The target is a DUF5666 domain-containing protein from Alphaproteobacteria.

Target sequence: MTDTPRTRVRTWGLAIVALATAFAQTADAHHSFGKFDMGKLTTLTGTVREFTWANPHTWLIVMVKKANGTTEQWALVGSSPNMMSRWGWNASDIKVGDKVTVDVHPGRDGTAIGAMQTVFTARGKVLGDPAGSTGQALAGGPSQVPTKPQGQPYK

Starting minibinder sequence: MRLSNDEIIDLAIAFRRLMKRVTEERARERREREEAGEAGTPEALAYDALMDAIEEAVTDAMIDLFTELLRENRQ

Co-folded model of the target and the binder:
């Protein structure tokens, strides 16, 4: 009978593995980059609802106010913290409530999920996601990140 | 019956918060082993590598699932 915090974490880990195994059966036919339109770039402007700096992928949720007055949530997938740190990111660069502009590769058929490419932060720092552009870490690294938004404005 | 786009995003946020908590707890456990002089055994390294791979696979599968649910809602 072991009811320690470490035992609870391992139990939750096993439960998540079982759940993921069931979902992996349905997802095996889909490659991860197939859900994003990497030939399309959309510029979002909005307010950060969530920024999750964690392995294996960072996660950025942006609340985007559309021209018709409604608000739409966008879920943006980024690279791992280690990869993004090598490109100049810090976990504190984005905080809940910040206004940001983001170039994203949107989901196919215009779904509100995307691969983030470049984040223009509230304080003026510009941060590129290594996996969001061509997927190639370029020899120049972060110096190849655009200095201003490049996508089509999202309406 | 099917979930709205907002419900799908809310579930995705909840999932990511759960996975972050698991990752943070594992990081704390690694630090405790290091402080106790128990880091770096072959068993500990193998366990951590396995759990890292599982977290990656789970997160990728869940991103794929949420992406597909959002796509289906456009139809």

All structures and binding outcomes here are computed predictions, not measurements.

The first mutant changes the binder's I to L at position 54, T to V at 67 and R to Q at 71. In the starting design, our reference, these second-helix residues respectively graze target V17, rest on target K35 and I113, and brush target D109 and T111. If these substitutions were made, predicted binding would be about the same, so the reference stays. V67 keeps both contacts, suggesting that the threonine hydroxyl is dispensable.

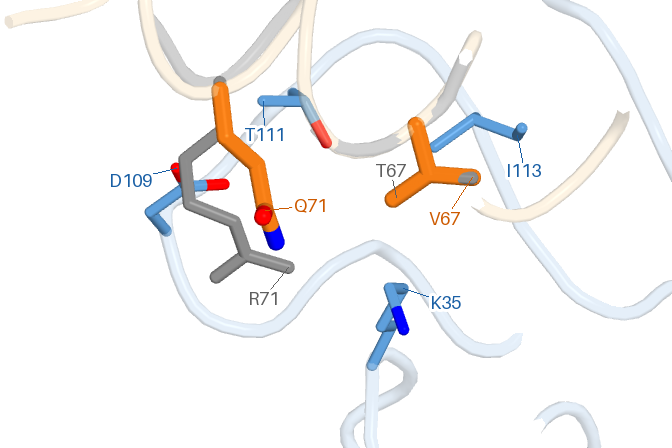
R to Q at 71 and T to V at 67, with old side chains gray, new ones orange, and target K35, D109, T111 and I113 blue. Each close-up shows one of several predicted models, with close polar atoms joined by dashes; the description keeps to bonds found in a majority of the models.

The binder is altered by I to F at position 13, in the first helix, and D to E at 60. I13 nestles against target R49, E50 and I61, while D60 skims target H57. The predicted grip is greatly loosened, and no reliable pose emerges. The aromatic ring may be too bulky for that strand surface, though neither substitution is tested alone.

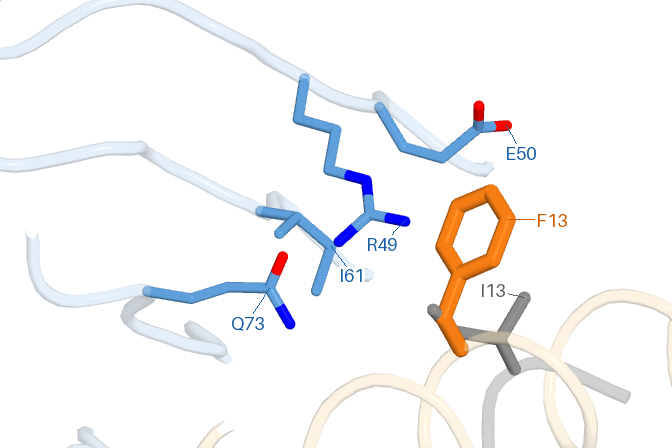
I to F at 13, beside target R49, E50 and I61.

Next come D to E at position 60, I to K at 63 and D to A at 64. D60 lies near target H57, I63 covers target W59 and V77, and D64 forms a salt bridge with target K35. The modelled hold is far looser, with no dependable pose. Placing a charge on a hydrophobic patch while removing a salt bridge plausibly accounts for this.

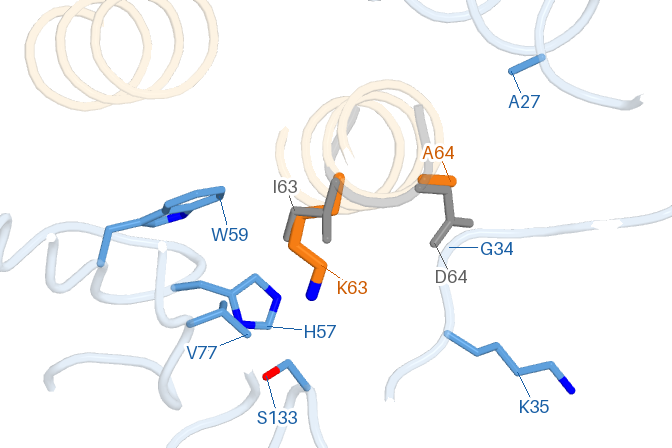
I to K at 63 and D to A at 64, with target K35, W59 and V77.

Another mutant pairs V to I at position 58, which contacts target A20, with R to F at 71, near target D109 and T111. It is expected to bind on par with the reference. The binder shifts, bringing I58 to target I16 and F71 to target K35, G107, T111 and I113. Contacts lost at binder positions 67, 70 and 74 may cancel the gains.

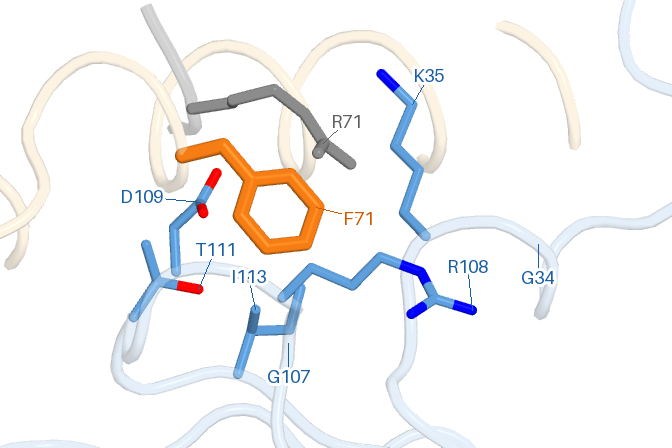
R to F at 71, among target K35, G107, T111 and I113.

Binder D6 just reaches target Q73, and E32 has no lasting partner. Introducing D to S at position 6 and E to W at 32 is predicted to lower binding. The pose becomes uncertain, and such sparse original contacts do not explain the loss.

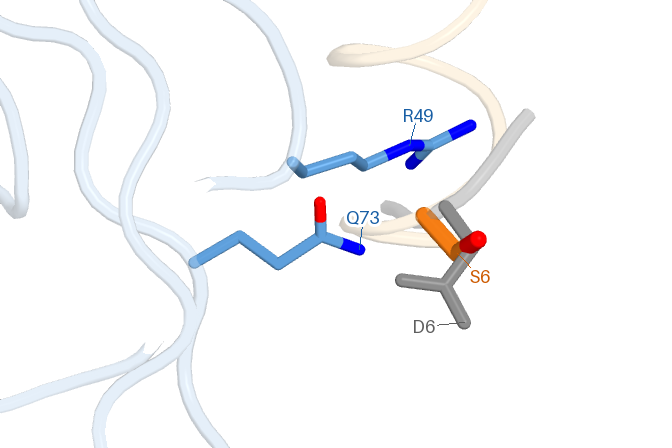
D to S at 6, near target R49 and Q73.

Now take T to N at position 23, L to M at 70 and R to Q at 74. T23 grazes target N55, L70 leans on target T111 and I113, and R74 hydrogen-bonds to the target's D109 backbone while touching G110 and T111. In silico, these substitutions should raise affinity greatly, and this mutant becomes the reference.

N23 hydrogen-bonds to the target backbone at N55, Q74 does so at D109 and G110, and M70 adds target A112. Elsewhere, binder E56 bonds to target H57 and binder F66 meets target W59. Amides suit exposed loop backbone, and flexible methionine can follow an uneven surface, so any of the three may contribute.

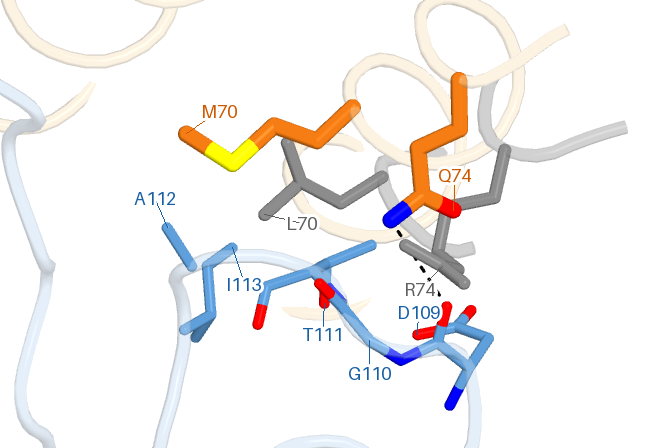
R to Q at 74 and L to M at 70, along target D109 to I113.

The new reference receives N to S at position 23, the partner of target N55, and M to Y at 70, which spans target T111 to I113. Binding would probably be severely compromised, and the model cannot place the binder reliably. Serine may fall short of the backbone, or tyrosine may be too large and rigid.

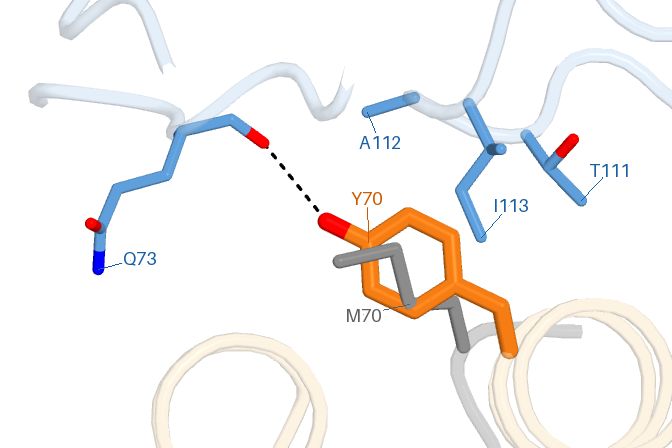
M to Y at 70, with target T111, A112 and I113.

The binder next takes I to V at position 9, which sits on target Q73, and E to F at 56, which engages target P56 and H57. Its computed grip slackens sharply. In a shifted pose, V9 gains target R49 and I61, but F56 loses the hydrogen bond and scarcely reaches P56. Position 56 seems the likelier cause.

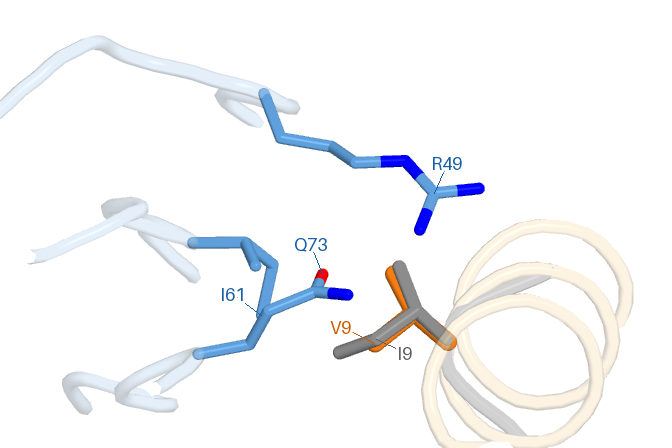
I to V at 9, with target R49, I61 and Q73.

The next substitutions are R to A at position 16 and L to A at 50. R16 lies across target T52 and W59 and hydrogen-bonds to the target backbone at A54, N55 and H57, while L50 touches target I16. The predicted hold is far tighter, making this the new reference.

A16 retains T52 and W59 without those hydrogen bonds, and A50 has no stable contact. Binder I9 gains target W74 and A75, and binder F15 replaces A12 against target W59. Trimming side chains perhaps lets the first helix settle better on the target's strands, although the two effects cannot be separated.

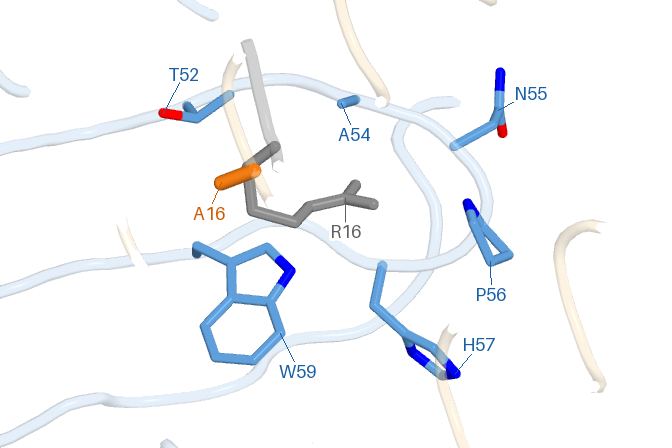
R to A at 16, with target T52, A54, N55, H57 and W59.

A further mutant carries T to S at position 41, a loop residue with no regular target partner, and I to L at 54, now resting on target I16. Its predicted binding matches the reference, which is retained. L54 moves to target V17, apparently trading one hydrophobic contact for another.

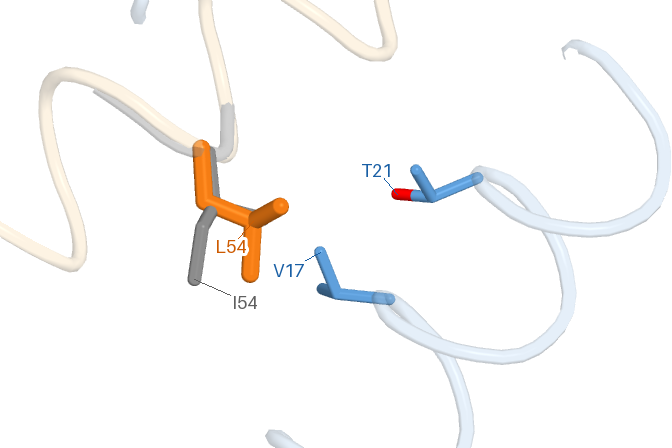
I to L at 54, near target V17 and T21.

Consider T to E at position 41, in that same loop, E to L at 55, against target P56, and I to W at 63, over target W59 and V77. Introducing them is expected to lower binding substantially. W63 touches a broader patch, including target F36 and L76, yet binder positions 55 and 56 ease away from P56. The large ring may prop the interface open, so added contacts need not mean a better fit.

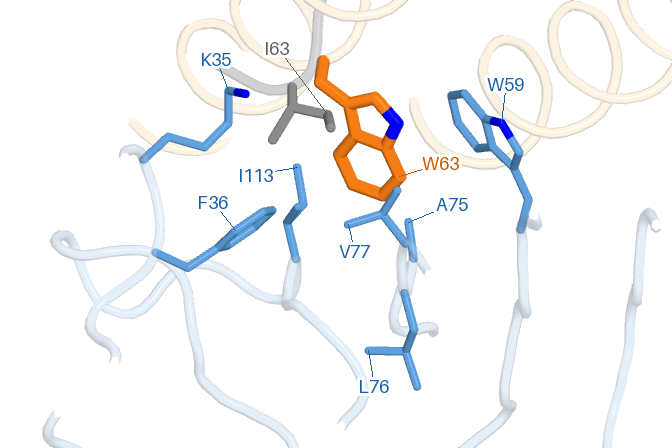
I to W at 63, amid target F36, W59, L76 and V77.

M to T at position 19 replaces a residue that skims target A54 to P56, and F to A at 66 removes a ring from target W59. In silico, the pair should leave affinity much as it is, and the reference stands. T19 remains peripheral and A66 meets target I113, suggesting that the ring is not essential.

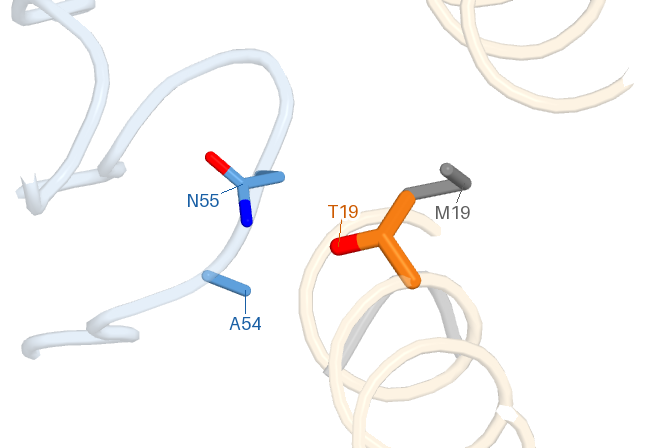
M to T at 19, beside target A54 and N55.

Suppose we make I to K at position 9, E to K at 32 and A to V at 61. I9 lies along target Q73 to A75, E32 has no consistent contact, and A61 meets target F23. Predicted binding would be badly compromised, leaving no trustworthy pose. Lysine may be costly to bury, or valine may crowd F23.

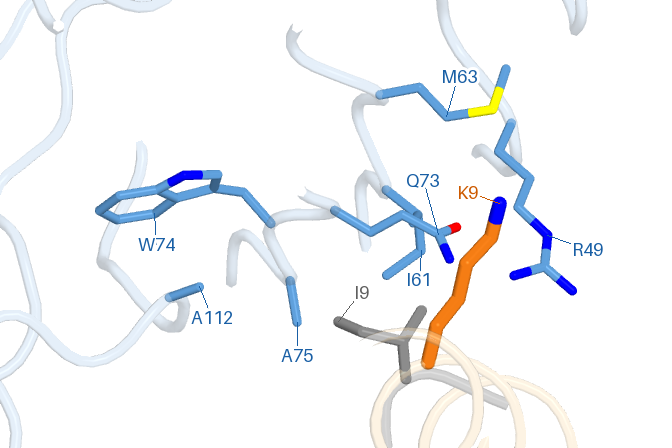
I to K at 9, overlaid on the earlier pose, with target Q73, W74 and A75.

The binder is then altered by N to R at position 23, E to K at 56 and A to S at 57. N23 bonds to target N55, E56 rests on target P56, and A57 lacks a steady partner. The modelled grip becomes much weaker, with no convincing pose. Losing the compact amide or reversing the charge at 56 could be responsible.

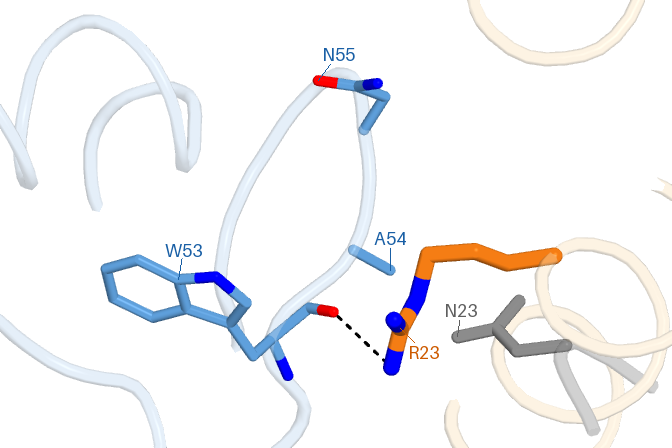
N to R at 23, by target W53, A54 and N55.

Another mutant combines K to Y at position 20, A to E at 44 and R to I at 71. K20 touches target A54 and bonds to the target's W53 backbone, A44 makes no lasting contact, and R71 meets target D109. Predicted binding is level with the reference, which stays. Y20 keeps A54 but loses the bond, perhaps offset by a new salt bridge from binder E68 to target R108.

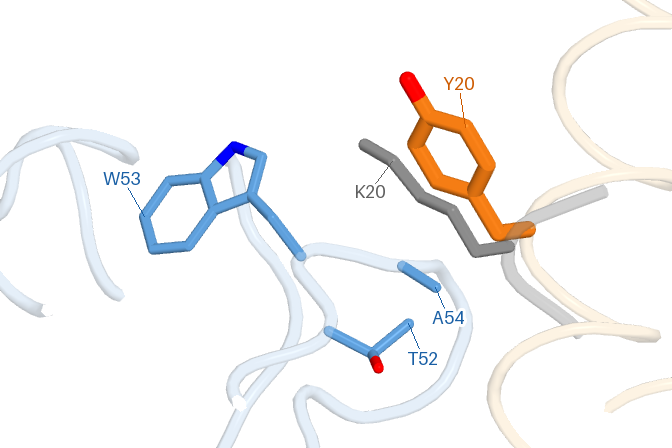
K to Y at 20, with target T52, W53 and A54.

Binder I9 contacts target Q73 to A75, A16 faces target T52 and W59, and M51 is unengaged. Introducing I to A at position 9, A to S at 16 and M to R at 51 should leave computed binding intact, so they are not adopted. A9 keeps only Q73, but S16 hydrogen-bonds to T52, R51 reaches target I16 and binder N5 engages target E72 and Q73, which may compensate.

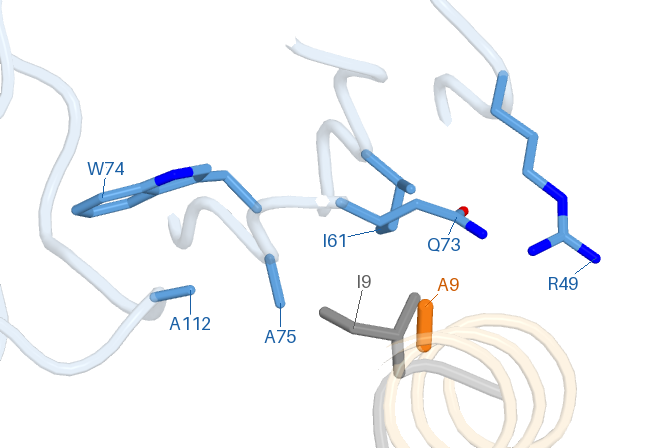
I to A at 9, with target Q73, W74 and A75.

The best design overall therefore carries R to A at position 16, T to N at 23, L to A at 50, L to M at 70 and R to Q at 74. It is predicted to bind far better than the start, with a confidently modelled interface.

Final sequence: MRLSNDEIIDLAIAFARLMKRVNEERARERREREEAGEAGTPEALAYDAAMDAIEEAVTDAMIDLFTELMRENQQ

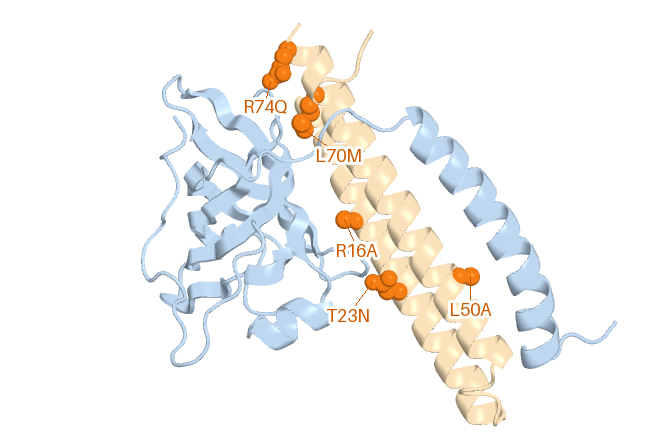
The final complex, with the target pale blue, the binder pale orange and substituted side chains as orange spheres.

The predictions favor medium-sized hydrophobic side chains at the heart of the interface: binder I13 on target I61, I63 on target W59 and V77, and M70 along target T111 to I113. They also favor a small residue at 16, seen together with alanine at 50, and amides at 23 and 74 that bond to target loop backbone. Salt bridges surround this core, joining binder D10 to target R49, R17 to target E50, and D60 and D64 to target K35. Binder positions 54 and 71 appear tolerant.

The substitutions to avoid, each inferred from mutants with several changes, are aromatic rings at 13, 63 or 70, lysine at 9 or 63, serine or arginine at 23, and phenylalanine or lysine in place of the glutamate at 56.